# Tuning a minibinder for a PTS EIIA type-2 protein

The target is a bacterial PTS EIIA type-2 domain-containing protein.

Target sequence: MQLVDVLKENLVFLNFEAENKDQAIEKFILSLQKTGAIKEPEALKDALFEREKLGTTGVGGGIAMPHARSSAIKDLTVAFFRSEDGIDFKAIDNNPVNLIFMLLAPVSSGGPYLKLLAKISRLLRSDDFKNSLLEAKDPAAVMQIIQEND

Starting binder: EEEEEEEEEADEIVDEFFRRLEEKIDEGEESGGDPGDDKRFLKDLIQDIRQFAKENDLDEEVRVLIYILIEAIKEWLRALEQ

Co-folded model of the target and the binder:
Amino acid sequence: MQLVDVLKENLVFLNFEAENKDQAIEKFILSLQKTGAIKEPEALKDALFEREKLGTTGVGGGIAMPHARSSAIKDLTVAFFRSEDGIDFKAIDNNPVNLIFMLLAPVSSGGPYLKLLAKISRLLRSDDFKNSLLEAKDPAAVMQIIQEND
Amino acid sequence: EEEEEEEEEADEIVDEFFRRLEEKIDEGEESGGDPGDDKRFLKDLIQDIRQFAKENDLDEEVRVLIYILIEAIKEWLRALEQ
Repeated sequence: MQLVDVLKENLVFLNFEAENKDQAIEKFILSLQKTGAIKEPEALKDALFEREKLGTTGVGGGIAMPHARSSAIKDLTVAFFRSEDGIDFKAIDNNPVNLIFMLLAPVSSGGPYLKLLAKISRLLRSDDFKNSLLEAKDPAAVMQIIQEND
Repeated sequence: EEEEEEEEEADEIVDEFFRRLEEKIDEGEESGGDPGDDKRFLKDLIQDIRQFAKENDLDEEVRVLIYILIEAIKEWLRALEQ
């Protein structure tokens, strides 16, 4: 299973902005709700907030990887958000976050969820990959960049 | 210049570790399906990750990524034990 098989083009949001981490999490969920990808937005929002309490998923280098398991989602779901202005996500390096991969998984999901977390972690260590995502002009370009690096 | 070479070497070590981790997860899915085998696989995976962190002087960003992975594995283990 590859990242490009799970991330759908309609879950790529290139004009995302938020004032802070809490607002960002609320807006992540609202964005997915508008696409019809989720039906229980409050439960998923709560799951993300509870996960963030364990430690920030703003992993540094302009990157955040918010993630959670919840019975409120039926299928492993990945979304990508880009913020031009940057979001105060309380990242470990205290820098703003411009690139976000959000992962939501059913409680029963095991290997695929874990593999995607590992793959995204590895890809986002590459400056070339990050710069390509920052420069992508539309969601189709994001999908191609991911496919070429997957 | 010596620092630049050390950073590239450290990046390669971490990148290879993640690649191997992805491969191990794929292999575990193909051979698993029995809860007992899955529990052993997940415990071994945590030990492998902890050993990697013990053997290498990892920067904070990598340590956060590793923590995320270990916590995800622990969540899976808890689900299997209940």

All structures and effects on binding are computed predictions, not measurements.

## Design 1

The starting binder, our first reference, receives L21->P, L65->A and L69->I. Binder L21 grazes target A118, L65 contacts target V59, S121 and R125, and L69 meets target L117 and A118. Predicted binding goes down sharply. The model cannot place this binder reliably, but proline may disrupt helix 1 while alanine sacrifices packing.

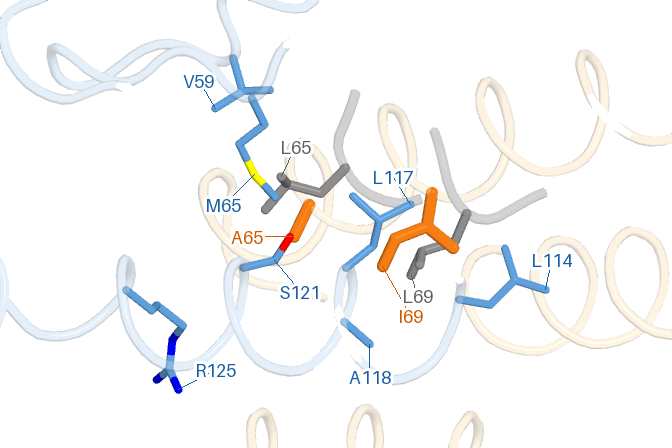
L65->A and L69->I near target V59, L117, A118 and S121, with old side chains gray, new ones orange and target residues blue. Here and below, any dashes link polar atoms that lie close in one sampled model; the text follows the consensus of the predictions, so the two can differ.

## Design 2

The swaps are E61->T, L65->M and A79->Y. Binder E61 touches target G60 and I92 near the like-charged D93, L65 contacts target V59, S121 and R125, and A79 has no steady partner. For this variant, predicted binding improves, and it becomes the reference.

Binder T61 hydrogen-bonds to the backbone of target V59, M65 keeps leucine's partners, and Y79 reaches target V107 and S108. Trading repulsion for a hydrogen bond plausibly helps, though no swap is isolated.

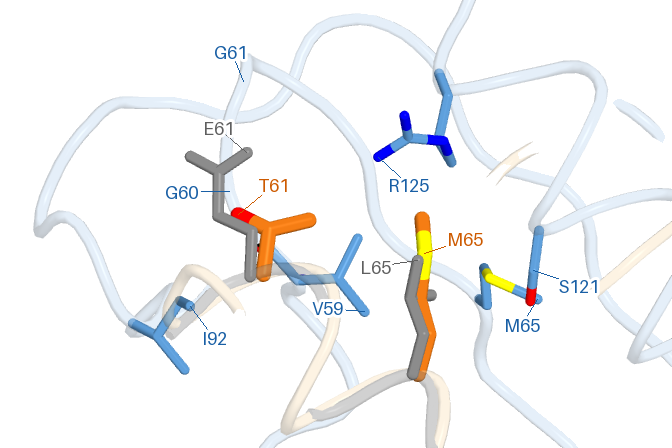
L65->M and E61->T near target V59, I92, S121 and R125.

## Design 3

This design carries D15->S, E22->K and Y79->S. Binder D15 forms a salt bridge with target R125, E22 bridges target K119 and R122, and Y79 contacts target V107 and S108. Modelled affinity falls far below the reference. Those bridges vanish, and S79 loses contact. Placing lysine against target K115 and K119 probably adds repulsion.

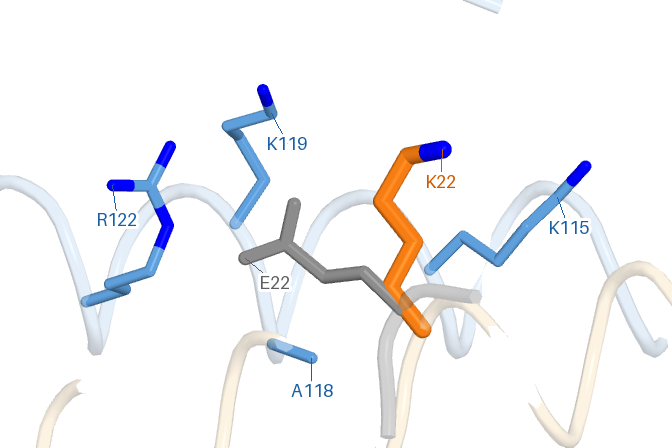
E22->K among target K115, K119 and R122.

## Design 4

D15->W and Y79->S accompany M65->D and I68->Q. The old residues touch, respectively, target R125; V107 and S108; V59, S121 and R125; and H67 and L117. Predicted binding drops steeply. Binder D65 retains only target S121, Q68 loses target L117, and T61 loses its hydrogen bond. Polar side chains may suit this partly hydrophobic patch poorly.

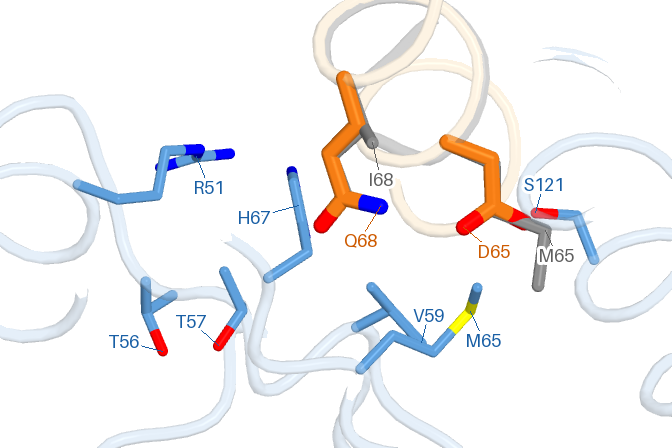
I68->Q and M65->D near target V59, H67 and S121.

## Design 5

The swaps are R19->K, E22->D, E60->M and E75->V. Binder R19 and E60 touch target R122 and I92 respectively, E22 bridges target K119 and R122, and E75 bridges target R69. Binding is expected to deteriorate greatly. Binder D22 pairs with target K115 instead, and V75 cannot form a salt bridge. Aspartate, one carbon shorter, may be unable to reach glutamate's partners.

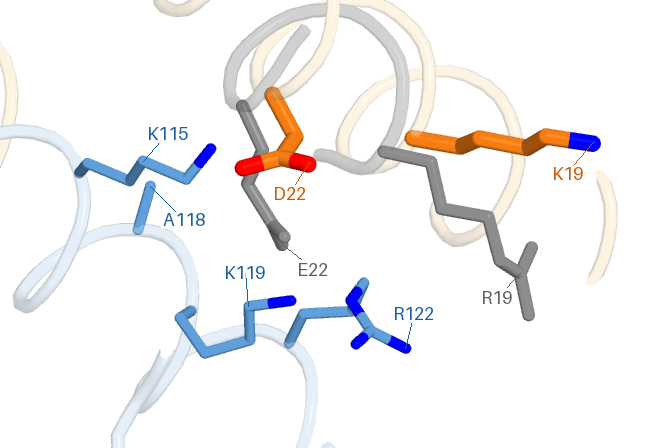
E22->D and R19->K near target K115, K119 and R122.

## Design 6

R19->Y, L69->F and Y79->V alter residues touching, respectively, target R122, L117/A118 and V107/S108. Computed affinity decreases relative to the reference. Binder F69 adds contact with target L114, but F18 loses target A118, I68 loses target L117, and V79 loses target S108. The ring at 69 may crowd its neighbours.

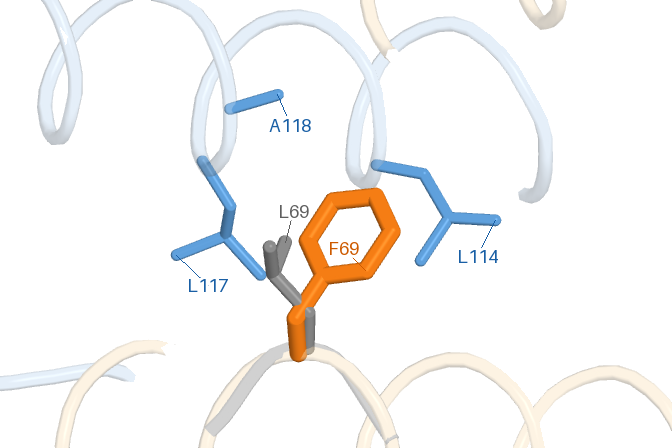
L69->F beside target L114, L117 and A118.

## Design 7

This design combines D15->F, E60->D, L69->I and E75->K. Binder D15 and E75 bridge target R125 and R69 respectively, E60 touches target I92, and L69 meets target L117 and A118. Predicted binding stays about level, so the reference stands.

Both bridges go, perhaps offset by binder F15 meeting target R122 and binder D59 pairing with target R125. Binder I69 keeps leucine's contacts, suggesting that design 1 suffers from its other swaps.

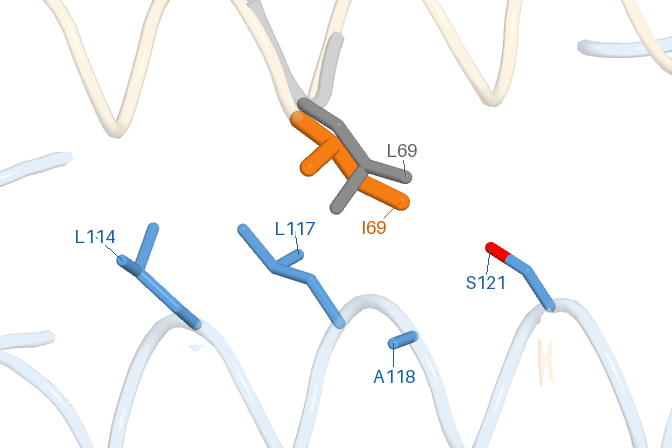
L69->I beside target L117 and A118.

## Design 8

The swaps are E22->D, E60->W and I68->T. Binder E22 bridges target K119 and R122, E60 touches target I92, and I68 rests against target H67 and L117. Modelled binding deteriorates severely. Binder W60 adds contact with target D93, but D22 makes no bridge and T68 only skims the target. Shortening these two side chains probably costs both charge pairing and packing.

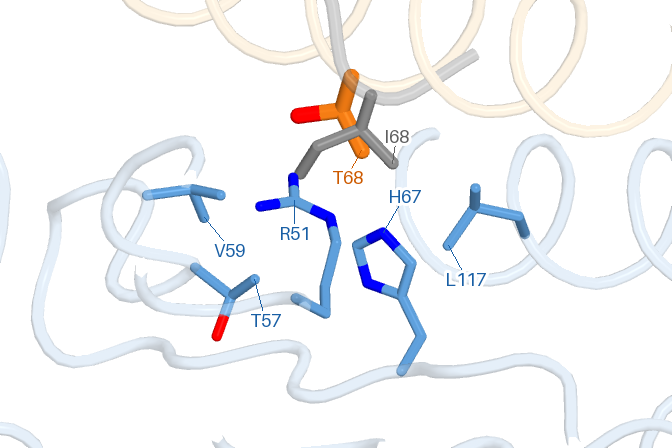
I68->T near target R51, H67 and L117.

## Design 9

Here the binder receives E16->P, F18->H and I73->A. E16 has no steady partner, F18 spans target A118, S121, R122 and R125, and I73 touches target L114. Predicted affinity is much lower than the reference's. Binder H18 keeps only target S121 and R122, while A73 retains its partner. Reduced packing at 18, a proline-distorted helix, or both could be responsible.

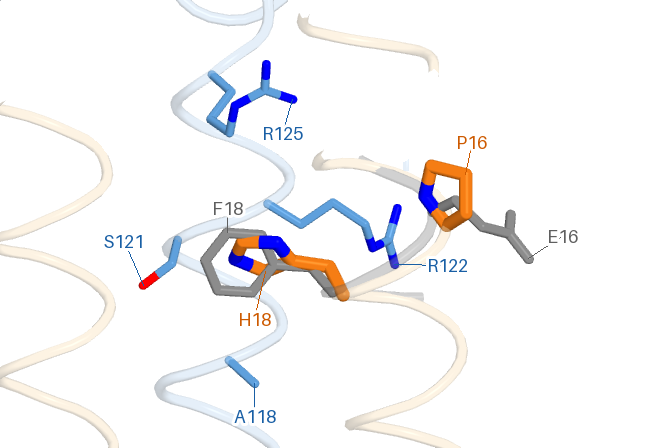
F18->H and E16->P with target A118, S121, R122 and R125.

## Design 10

E29->D, I73->T, W76->Q and Y79->G replace residues touching, respectively, target P112; L114; G110, G111 and L114; and V107 and S108. Computed binding roughly stays put, and the reference is kept. Binder D29 and G79 lose contact, but Q76 and the A72 backbone hydrogen-bond to target R69, and binder D34 to the backbone of target G111. These bonds may compensate for the lost rings.

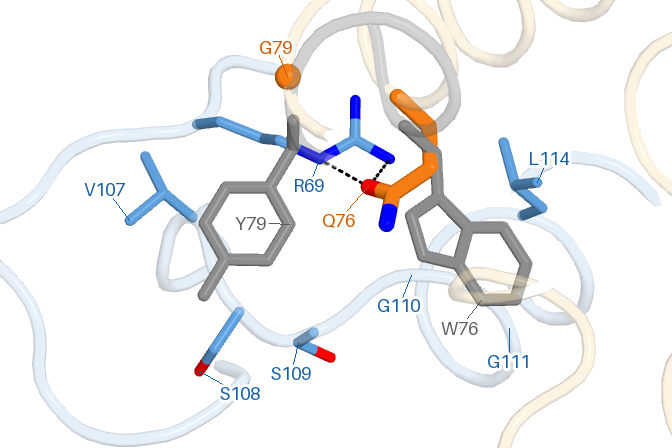
W76->Q and Y79->G near target R69, V107, S108 and G110.

## Design 11

The swaps are R19->K, D37->L, Y67->R and I73->S. Binder R19 touches target R122, D37 has no steady partner, Y67 grazes target L54, and I73 meets target L114. Binding is predicted to persist nearly unchanged, so the swaps are not kept. Binder K19 retains its partner, L37 reaches target G111, and contacts at 67 and 73 fade. Small gains and losses may cancel.

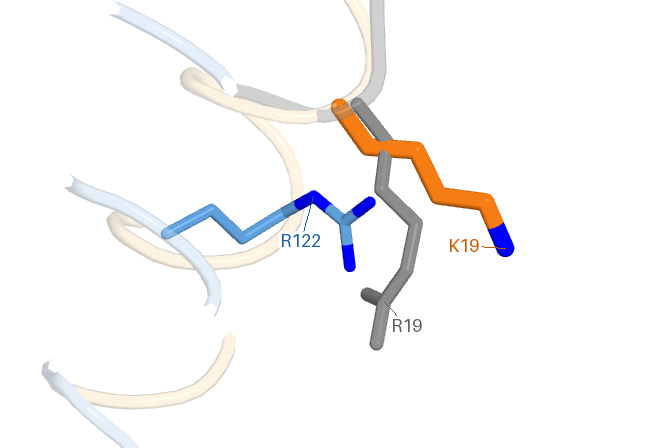
R19->K beside target R122.

## Design 12

This design carries F18->Y, E22->D and A72->W. Binder F18 spans target A118, S121, R122 and R125, E22 bridges target K119 and R122, and A72 brushes target R69, Y113, L114 and L117. Modelled affinity decreases greatly. Binder W72 packs extensively, yet Y18 loses target A118 and R125, and D22 forms no bridge. New bulk apparently cannot replace these helix 1 interactions.

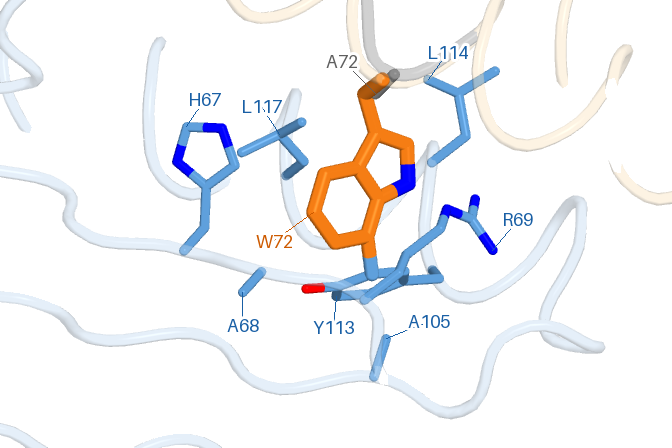
A72->W among target H67, R69, Y113 and L117.

## Design 13

D15->E, F18->M and Y79->W change residues contacting, respectively, target R125; A118, S121, R122 and R125; and V107 and S108. Predicted binding goes down. Binder E15 bridges both target arginines and W79 keeps its partners, but M18 loses target S121 and R125. Methionine may cover this surface less well than a flat ring.

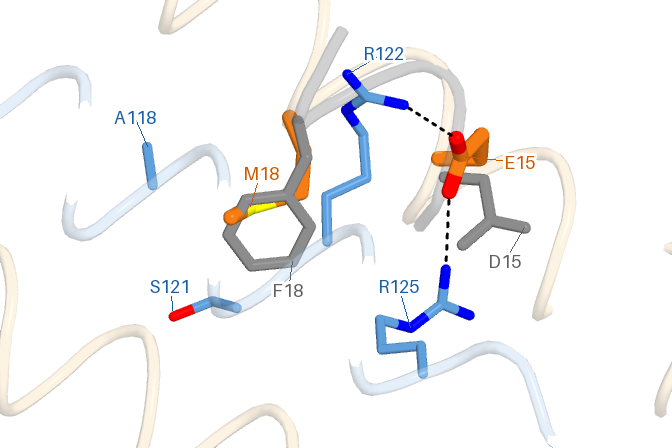
F18->M and D15->E near target A118, S121, R122 and R125.

## Design 14

The swaps are V14->A, A72->S and I73->Y. Binder V14 touches target R125, A72 brushes the patch around target Y113, and I73 meets target L114. For this variant, computed binding deteriorates. Binder Y73 hydrogen-bonds to the backbone of target L114, but A14 and S72 make only faint contacts, and F18 loses target A118. Lost packing may outweigh the new bond.

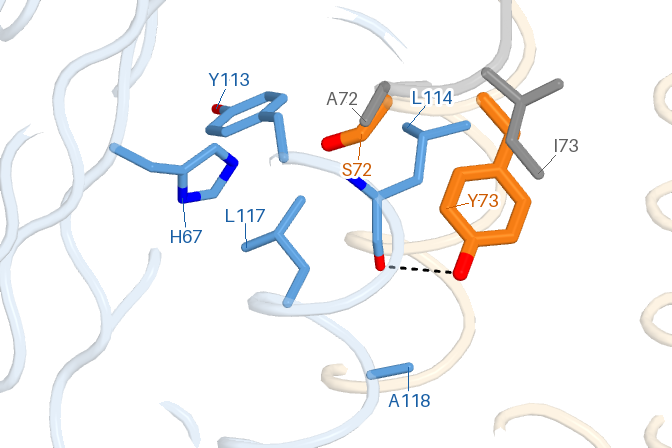
A72->S and I73->Y near target H67, Y113, L114 and L117.

## Design 15

R19->H and L21->I join A72->R and E75->Y. Binder R19 touches target R122, L21 and A72 make light contacts around target A118 and Y113 respectively, and E75 bridges target R69. Predicted affinity lands far below the reference. Binder R72 sits near target R51 and R69, while Y75 loses the bridge, so repulsion is a likely contributor.

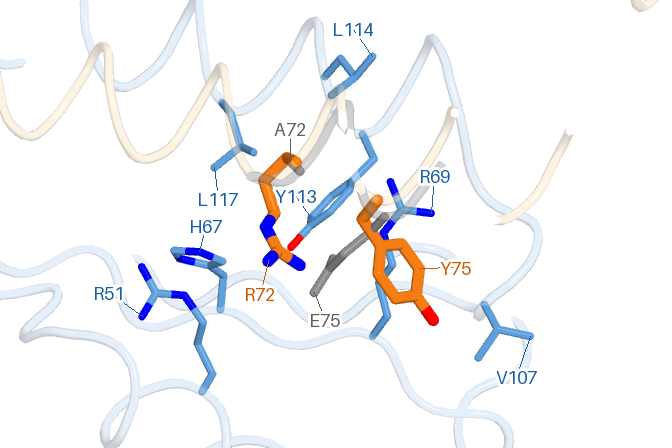
A72->R and E75->Y near target R51, H67 and R69.

## Design 16

The swaps are D26->E, E29->M, D48->E and V64->A. Binder D26 bridges target K115, E29 touches target P112, D48 has no steady partner, and V64 meets target V59 and I92. Modelled binding holds about steady, leaving the reference in place. Binder E26 preserves the bridge, and M29 meets target G110 and G111, perhaps balancing A64's loss of target I92.

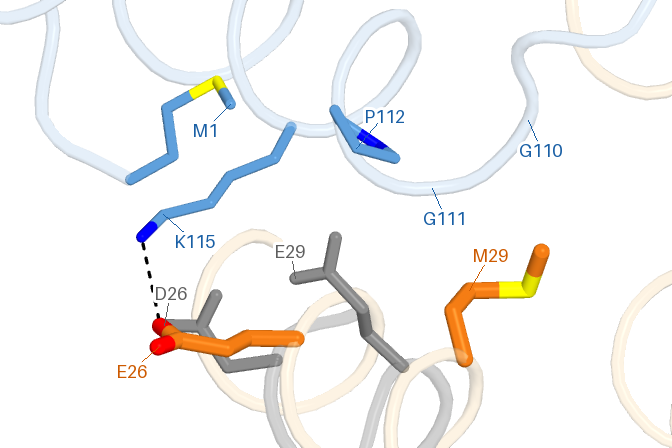
E29->M and D26->E near target G110, G111, P112 and K115.

## Design 17

This design combines D11->N, D15->I, E29->M and L69->E. Binder D11 and D15 both bridge target R125, E29 touches target P112, and L69 meets target L117 and A118. Binding is predicted to improve, making this the reference.

Binder N11 hydrogen-bonds to the side chain and backbone of target R125, which now pairs with binder D59. Binder I15 lies against target R122 and R125, M29 touches target G111, and E69 is modelled hydrogen-bonding to the backbone of target A118. The mix of bonding and packing around the arginines may explain the gain, but no single swap can be credited.

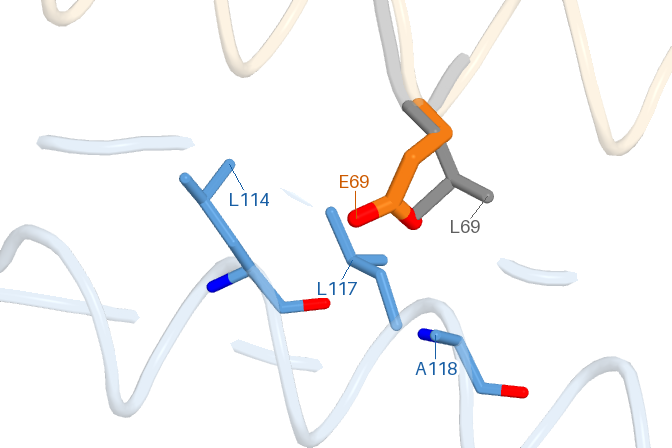
L69->E beside target L114, L117 and A118.

## What the target wants

Design 17 is the best overall, with a confidently predicted interface. It carries E61->T, L65->M and A79->Y from design 2, plus D11->N, D15->I, E29->M and L69->E.

Final binder: EEEEEEEEEANEIVIEFFRRLEEKIDEGMESGGDPGDDKRFLKDLIQDIRQFAKENDLDETVRVMIYIEIEAIKEWLRYLEQ

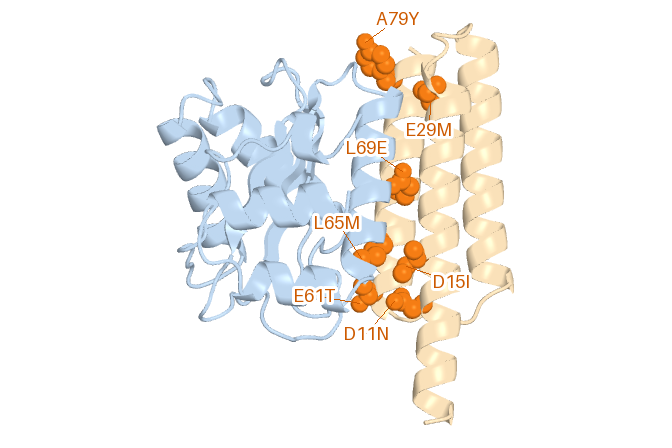
The final complex, with the target pale blue, the binder pale orange and side chains that differ from the start as orange spheres.

Because swaps come in groups, preferences at single positions are inferences. On binder helix 1, the predictions favor phenylalanine at 18 and glutamate at 22, which reaches target K119 and R122. Every design replacing either fares worse. An acid at 26 pairs with target K115, while positions 11 and 15 can engage the target's arginines through hydrogen bonds and packing.

On binder helix 3, they favor a neutral hydrogen-bonding residue at 61, hydrophobic side chains at 65 and 68 against target V59, H67 and L117, and alanine at 72. Position 69 accepts leucine, isoleucine or glutamate, and 73, 75, 76 and 79 tolerate change in some combinations.

The predictions argue against prolines in helix 1, a shorter acid at 22, polar residues at 65 and 68, large rings at 69 and 72, and positive charge at 22 or 72, where the target is already positive.